# Sequential mutation of a nanobody against an anti-sigma factor antagonist

The target is a bacterial anti-sigma factor antagonist, and the binder is a nanobody. Both chains are numbered sequentially from their first residue shown.

Target sequence: MQVQESKKGTVLVVAPRGRLDASTAGEFQRRLSASIDGGETRILLDFSDLTNISSAGLRTLLAAAKRLQGRNGQFAICGLRENVASAFKRSGFHEIIKIFPDESAALASYI

Starting binder sequence: DVQLVESGGGLVQPGGSLRLSCAASESIVGIDYLAWYRQGPGEQRELVAVISSDGSTFYADSVKGRFTISRDNAKNMVYLLMSNLRPEDTAVYYCNRLDSEPWGQGTQVTVSS

In silico complex, binder last:
Amino acid sequence: MQVQESKKGTVLVVAPRGRLDASTAGEFQRRLSASIDGGETRILLDFSDLTNISSAGLRTLLAAAKRLQGRNGQFAICGLRENVASAFKRSGFHEIIKIFPDESAALASYI
Amino acid sequence: DVQLVESGGGLVQPGGSLRLSCAASESIVGIDYLAWYRQGPGEQRELVAVISSDGSTFYADSVKGRFTISRDNAKNMVYLLMSNLRPEDTAVYYCNRLDSEPWGQGTQVTVSS
């Protein structure tokens, strides 16, 4: 799984490409944890190139959200493809994680 | 397989409080995430609250500030304390491991004026 990172103002944008599943979730979680531990408190996940997500992948999002709770941080997702959005809906994760249609909309929420 | 049995539902007036219980058939210590869901009449089941093994909690916006999820690992229990209940909270409530099957019978909560 390839991951691109960029900084937009104070927001770290993390854009994985490919699948977020049992085989990739551990590395992705470690990458996010390292960024948060290194001082990033405003994180946007751009999932526009994510083709699939499993339960293991969804749990990494909770781990990141949990880590940010104690640091008064902000966490959101944008750009879900239809099949990935369906996975969020089936699991109910869209009820507890903020999701935006695209990067522009998401960044506007991070004042 | 862990069996999870919901109880504590009932009829309550708007603004009232109710505590739901979820009894597990075996130790919940090793379960990373436990959750409450609800399903209203004619609706899809929705995630309401999540509690992790370290006690961190997550809530749907519709219940944040009114509901409290907790777990008692020694008793193998998960709880949902519901306060300031509204008619729209009327649903069958289910306890489960996050994003898992099968589902229990659930417990009915009815908020009626």

Structures and outcomes alike are computed here: each verdict rests on predicted interface scores, and no affinity has been measured.

## Trial 1: L98N

L98 sits in CDR3 of the binder. In the starting design, which is the first working design, its backbone hydrogen-bonds to target R59 and its side chain packs against target F93. The mutation puts a polar amide in place of a greasy side chain.

Change: L98N. Predicted effect on the binder's hold on the target: much looser. The model finds no reliable placement for the variant, so no new contacts can be read. A likely reason is that polar N98 is a poor partner for the aromatic F93. The working design keeps L98.

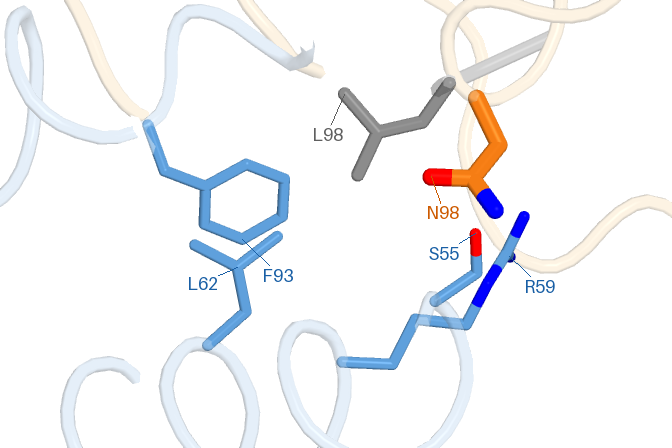
L98N, with the variant laid onto the earlier design's pose: old side chain in gray, new one in orange, and target residues S55, R59, L62 and F93 in blue. Each close-up shows one of several predicted models, with close polar atoms joined by dashes; the text goes by what most predictions agree on, which may be fewer bonds.

## Trial 2: D54G

D54 lies in CDR2 of the binder, where it packs on target K66 and forms a salt bridge with it. Glycine removes the whole side chain and its negative charge.

Swap in D54G and the binder ends up, by prediction, a much weaker binder. Again the model gives no trustworthy pose. The loss of a negative charge facing the positive K66 probably contributes. D54 stays in the working design.

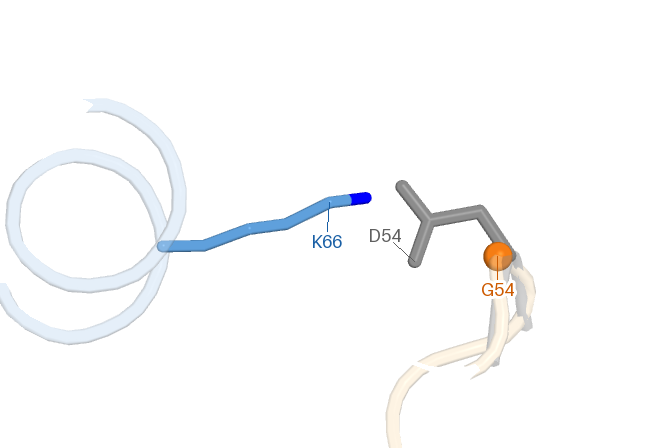
Close-up of D54G, with target residue K66.

## Trial 3: S56R

S56, also in CDR2, is a small polar residue that packs on target K66. Arginine is much larger and carries a positive charge.

The predicted effect of S56R on binding is strongly negative. No dependable interface emerges from the model, so the fate of R56 itself is unknown. Like charges on R56 and K66 offer a plausible explanation. The working design retains S56.

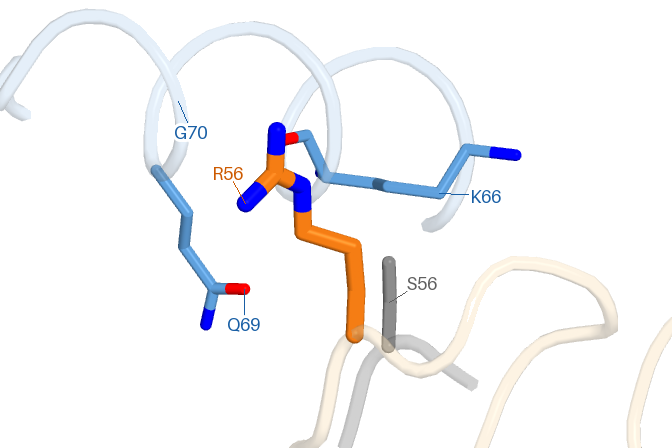
Close-up of S56R, with target residues K66, Q69 and G70.

## Trial 4: D99E

D99 is in CDR3, next to L98. It hydrogen-bonds to target S55 and packs on target S91. Glutamate keeps the negative charge on a slightly longer side chain.

With D99E in place, predicted binding to the target is about the same as for the working design. E99 keeps the hydrogen bond to S55 and the packing on S91, and adds contact with F93. The shared acidic chemistry may explain why so little changes. The mutation is not carried forward, and D99 remains.

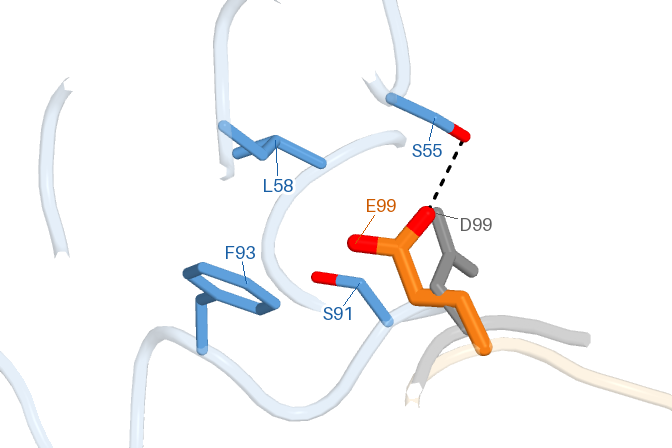
Close-up of D99E, with target residues S55, L58, S91 and F93.

## Trial 5: S52E

S52 is a CDR2 residue at the margin of the interface, making only slight contact with target K66. Glutamate brings a longer, negatively charged side chain.

Change: S52E. Predicted effect on the binder's hold on the target: much looser. The model cannot place the variant with confidence. Opposite charges on E52 and K66 would ordinarily attract, so simple charge matching does not account for this result. S52 is kept.

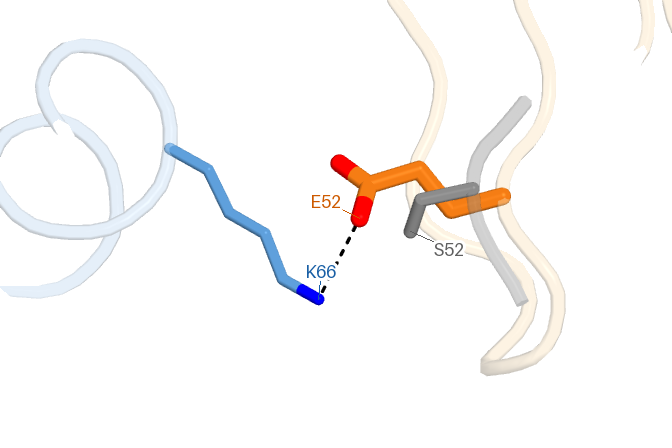
Close-up of S52E, with target residue K66.

## Trial 6: D32E and S56Y

Two mutations enter together. D32, in CDR1, has no steady contact with the target; glutamate keeps its charge but reaches further. S56 packs on target K66 in CDR2; tyrosine replaces it with a large aromatic side chain that is still polar at its tip.

Swap in D32E and S56Y and the binder ends up, by prediction, a stronger binder. E32 now forms a salt bridge with K66, while Y56 packs on K66, Q69 and G70. Added charge pairing and added contact area could both help, but the trial cannot divide the credit between them. Both mutations are carried forward, so the working design now has E32 and Y56.

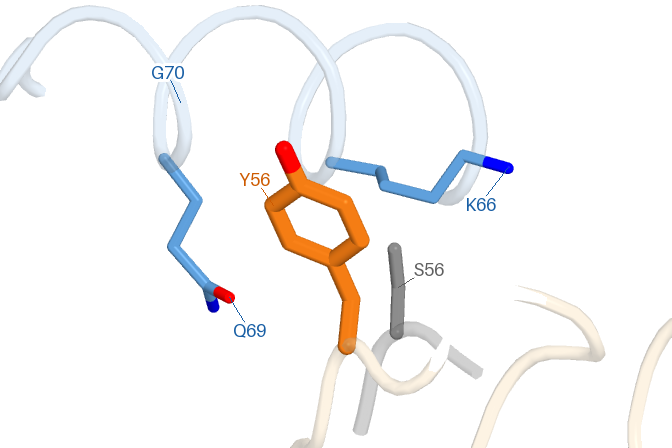
Close-up of S56Y, with target residues K66, Q69 and G70.

## Trial 7: S52E and T57Y

S52E returns, this time with T57Y. In the working design S52 still makes only slight contact with target K66, and the backbone of T57, another CDR2 residue, hydrogen-bonds to target Q69.

The predicted effect of S52E and T57Y on binding is strongly negative. E52 does form a salt bridge with K66, but E32 loses its own bridge to that same lysine. Y57 loses the backbone hydrogen bond and grazes Q69, and Y56 no longer packs on G70. Binder residues E46 and A60 gain packing on target E95. The new salt bridge may largely replace an old one rather than add to it; the separate effects of the two mutations remain unresolved. Neither is kept.

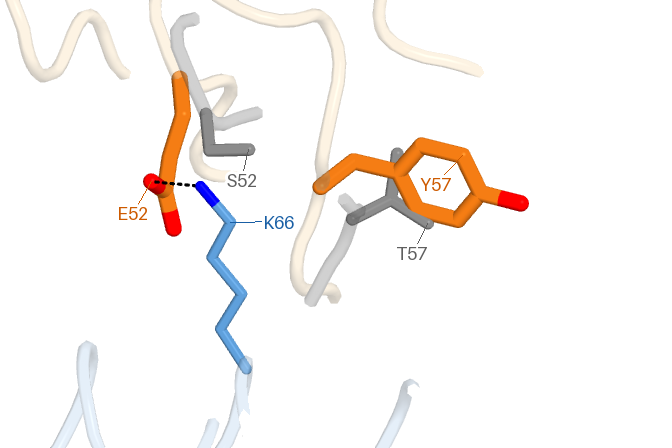
Close-up of S52E and T57Y, with target residue K66.

## Trial 8: Y33F and Y56R

Y33, in CDR1, packs on target L62, and phenylalanine removes only its hydroxyl. Y56 packs on target K66, Q69 and G70, and arginine replaces its aromatic ring with a positively charged chain.

With Y33F and Y56R in place, predicted binding to the target is much weaker than for the working design. F33 still packs on L62, but R56 touches only K66, and the backbone hydrogen bond from L98 to R59 disappears. Placing R56 against K66 again sets like charges together, a likely handicap, though the cost of Y33F cannot be separated. Y33 and Y56 both stay.

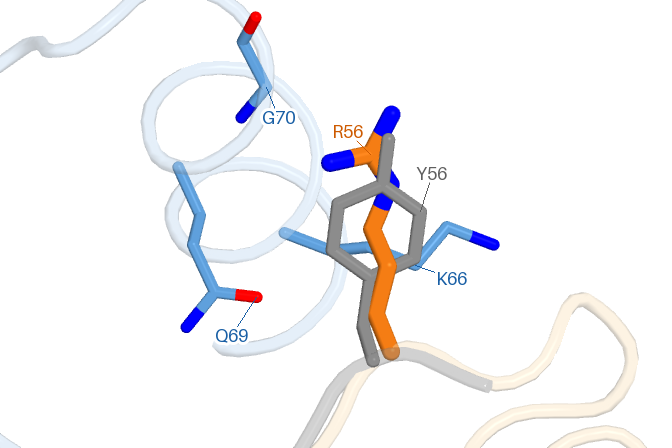
Close-up of Y56R, with target residues K66, Q69 and G70.

## Trial 9: Y33L

Here Y33 changes alone. Leucine remains hydrophobic but loses the aromatic ring and the hydroxyl of the tyrosine that packs on target L62.

Change: Y33L. Predicted effect on the binder's hold on the target: much looser. The pose shifts, and L33 packs on L58 and R59 instead. E32 moves its salt bridge from K66 to R59, D54 loses its bridge to K66, and Y56 loses Q69. Binder Y37 gains packing on S91 and a side-chain hydrogen bond to that residue's backbone. Leucine's smaller, non-aromatic side chain may be a poor substitute at this site. Y33 is retained.

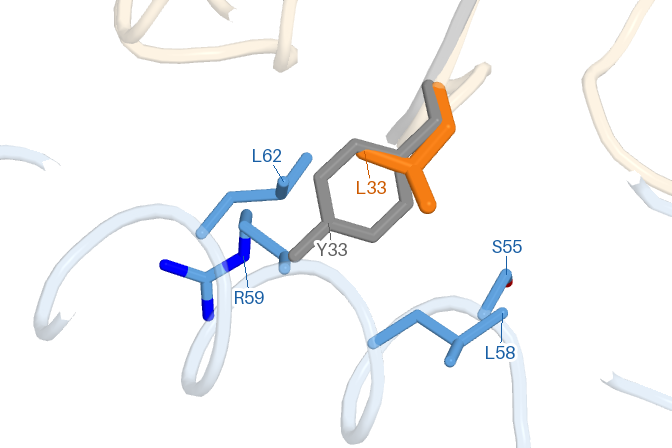
Close-up of Y33L, with the old binder laid onto the new pose and target residues S55, L58, R59 and L62.

## Trial 10: S100D

S100, in CDR3, makes only marginal contact with target R59. Aspartate adds a negative charge.

Swap in S100D and the binder ends up, by prediction, binding just like the working design. D100 has no steady contact with the target, despite the positive charge of nearby R59. Elsewhere, binder D61 gains a salt bridge with target K98. The original residue contributes little contact, which fits the small effect of replacing it. S100 stays.

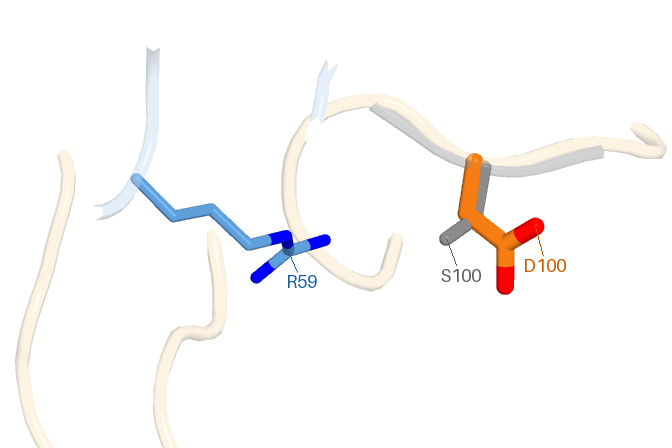
Close-up of S100D, with target residue R59.

## Trial 11: D99H

D99 hydrogen-bonds to target S55. Histidine exchanges its acidic side chain for a larger aromatic ring.

The predicted effect of D99H on binding is strongly negative. H99 packs on S91 and F93 but no longer hydrogen-bonds to S55. The binder gains packing from A60 on target E95 and a backbone-to-backbone hydrogen bond between D61 and E95. Loss of the acidic group and its polar contact is a reasonable explanation. D99 remains.

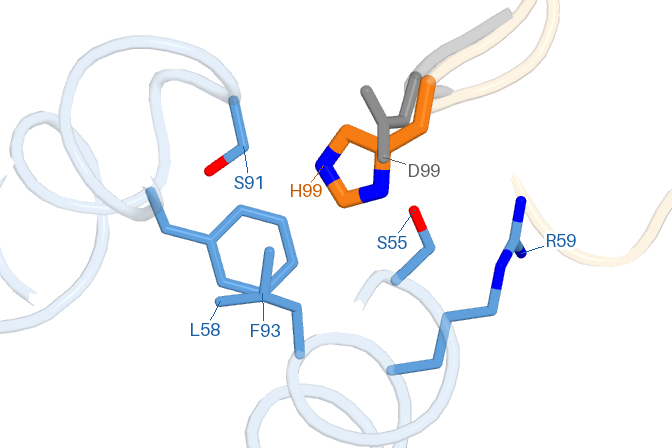
Close-up of D99H, with target residues S55, L58, R59, S91 and F93.

## Trial 12: T57V

T57 contacts target Q69 through a backbone hydrogen bond. Valine is similar in size to threonine but lacks its hydroxyl.

With T57V in place, predicted binding to the target is weaker than for the working design. V57 keeps the backbone hydrogen bond to Q69, while D99 loses its hydrogen bond to S55. The contacts do not show how a change at position 57 would cause that loss, so the reason stays open. T57 is kept.

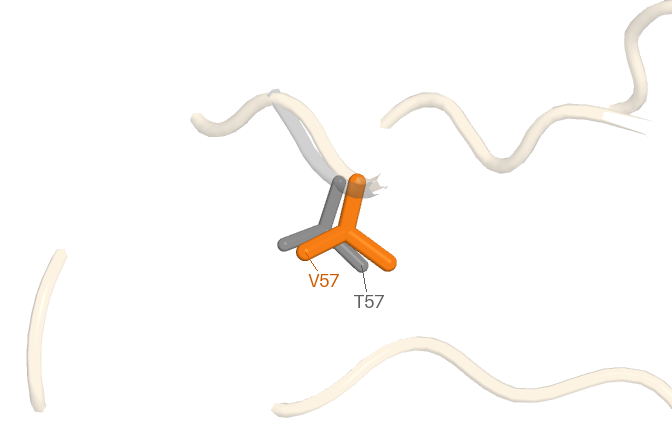
Close-up of T57V, with no target residue close enough to be drawn.

## Trial 13: L98F

L98 again offers a backbone hydrogen bond to target R59 and packing on F93. Phenylalanine keeps the site hydrophobic and makes it larger and aromatic.

Change: L98F. Predicted effect on the binder's hold on the target: much tighter. F98 packs on L58, L62, S91 and F93, although the backbone hydrogen bond to R59 is gone. Y33 also gains packing on R59, and D99 gains a backbone hydrogen bond to S55 and a salt bridge with R90. The larger hydrophobic surface of F98 probably suits this greasy part of the target. F98 joins E32 and Y56 in the working design.

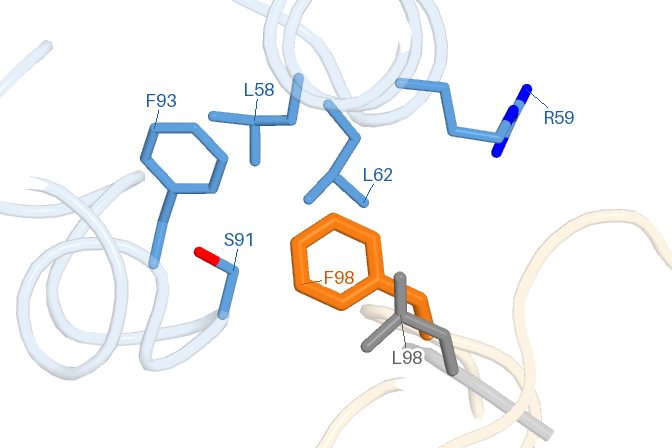
Close-up of L98F, with target residues L58, R59, L62, S91 and F93.

## Trial 14: Y33W

In the updated working design, Y33 packs on target R59 and L62, and its side chain hydrogen-bonds to the backbone of A63. Tryptophan is also aromatic, but bulkier.

Swap in Y33W and the binder ends up, by prediction, a weaker binder. W33 packs on L62 and K66, losing R59 and the hydrogen bond to A63. F98 gives up L58 and S91, and F58 exchanges L62 for Q69. Y37 gains packing and a side-chain hydrogen bond to the backbone of S91. Tryptophan's extra bulk may disturb the neighboring contacts. Y33 stays.

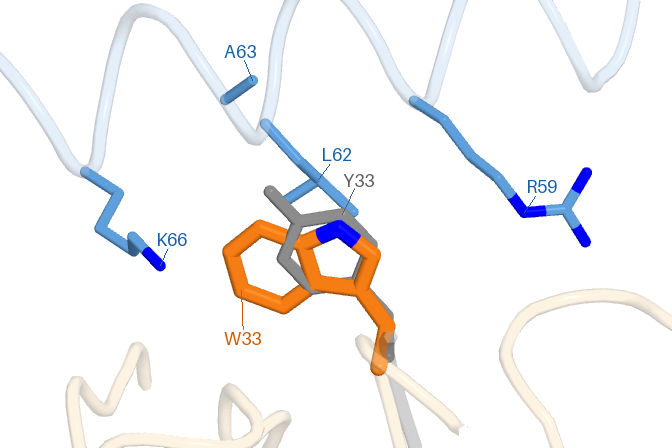
Close-up of Y33W, with target residues R59, L62, A63 and K66.

## Trial 15: F98L and D99F

This trial returns position 98 to leucine and replaces its acidic neighbor with phenylalanine. F98 packs on target L58, L62, S91 and F93. D99 hydrogen-bonds to S55 through both backbone and side chain, bridges to R90 and packs on S91.

The predicted effect of F98L and D99F on binding is negative. L98 regains the backbone hydrogen bond to R59 but loses its packing. F99 packs on S55, L58, R59, S91 and F93, without D99's polar contacts. Y33 loses R59 and the bond to A63. Moving the aromatic ring one position along apparently does not make up for what is lost, but the share due to D99F is unclear. F98 and D99 are retained.

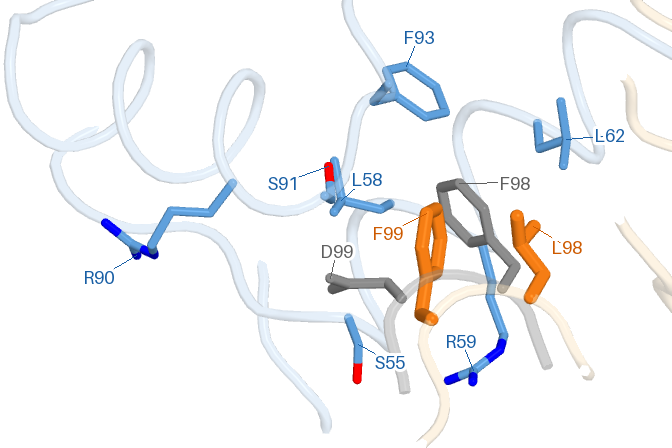
Close-up of D99F and F98L, with target residues S55, L58, R59, L62, R90, S91 and F93.

## Trial 16: V29A and F98L

F98L appears again, now with V29A. V29, in CDR1, has no steady contact with the target, and alanine simply shortens it. F98 has the same four packing partners as before.

With V29A and F98L in place, predicted binding to the target is much weaker than for the working design. A29 makes no steady contact either. L98 packs only on F93 and regains the backbone hydrogen bond to R59; Y33 loses R59 and A63, and D99 loses its backbone bond to S55. Trial 13 isolates the L98F exchange, so reversing it could account for the drop, while any effect of V29A remains unknown. Neither mutation is adopted.

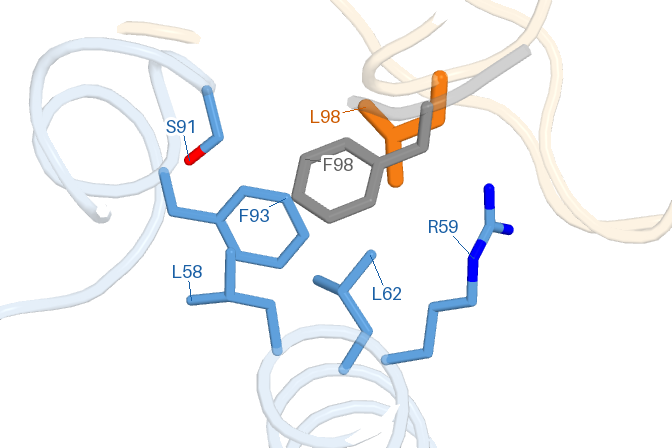
Close-up of F98L, with target residues L58, R59, L62, S91 and F93.

## Trial 17: Y33R

Y33 packs on target R59 and L62 and hydrogen-bonds through its side chain to the backbone of A63. Arginine removes the ring and introduces a positive charge.

Change: Y33R. Predicted effect on the binder's hold on the target: much looser. The model offers no pose firm enough to interpret. Repulsion from the positive R59 is one likely factor. Y33 stays in the working design.

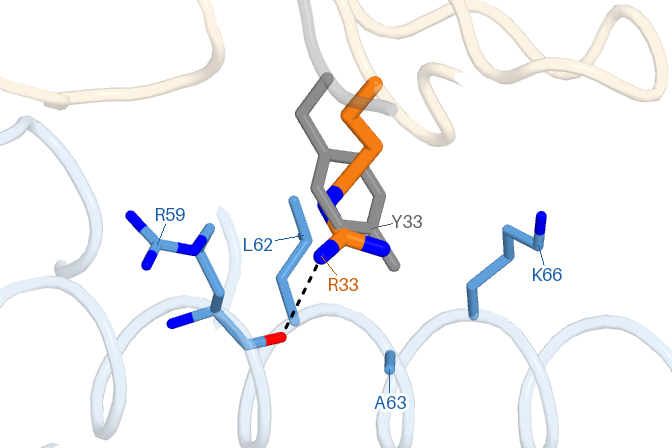
Close-up of Y33R, with target residues R59, L62, A63 and K66.

## The overall best design

The overall best is the working design from trial 13, carrying D32E, S56Y and L98F. Its predicted binding is far stronger than that of the starting design, and its modelled interface is confident.

Final binder sequence: DVQLVESGGGLVQPGGSLRLSCAASESIVGIEYLAWYRQGPGEQRELVAVISSDGYTFYADSVKGRFTISRDNAKNMVYLLMSNLRPEDTAVYYCNRFDSEPWGQGTQVTVSS

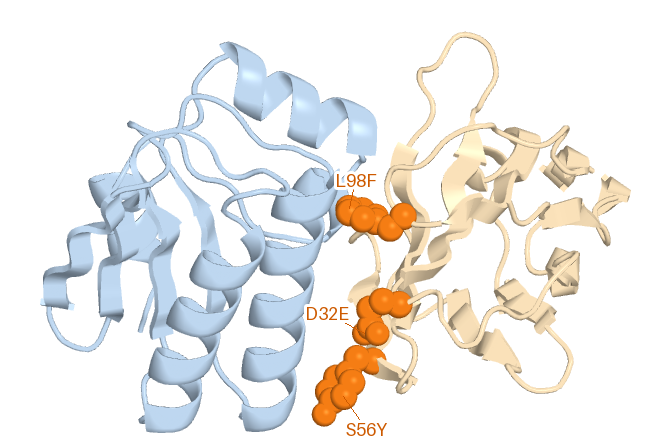
The whole final complex, with the target in pale blue, the binder in pale orange, and side chains that differ from the start as orange spheres.

## What this target wants from a binder

The predictions favor a large, aromatic, hydrophobic side chain at binder position 98, facing target L58, L62 and F93. Phenylalanine is predicted to do far better than leucine, and polar asparagine far worse than leucine. At position 33 they favor tyrosine, which combines aromatic packing with a polar contact: leucine, tryptophan and arginine each lower predicted binding, while phenylalanine was tried only alongside Y56R.

Around target K66, the predictions favor acidic D54 and, with less certainty, the pair E32 and Y56, whose benefits were never separated. Arginine at 56 is best avoided: it fares badly alone in the starting design and again when paired with Y33F. More negative charge is not automatically better, since S52E does poorly both alone and with T57Y, even when it reaches K66.

Position 99 favors an acidic residue near target S55 and R90. Aspartate and glutamate are predicted to perform alike in the earlier design, histidine does much worse, and phenylalanine was tested only with F98L. T57 is best left alone, though the contacts do not explain why valine is worse. Position 100 appears tolerant of aspartate.

F58 and L47 also supply packing in the final model, on L62, A65, K66 and I96 and on G92, E95 and I96 respectively, but neither was varied. E46 sits near the like-charged target E95, a possible weakness that these trials leave untested.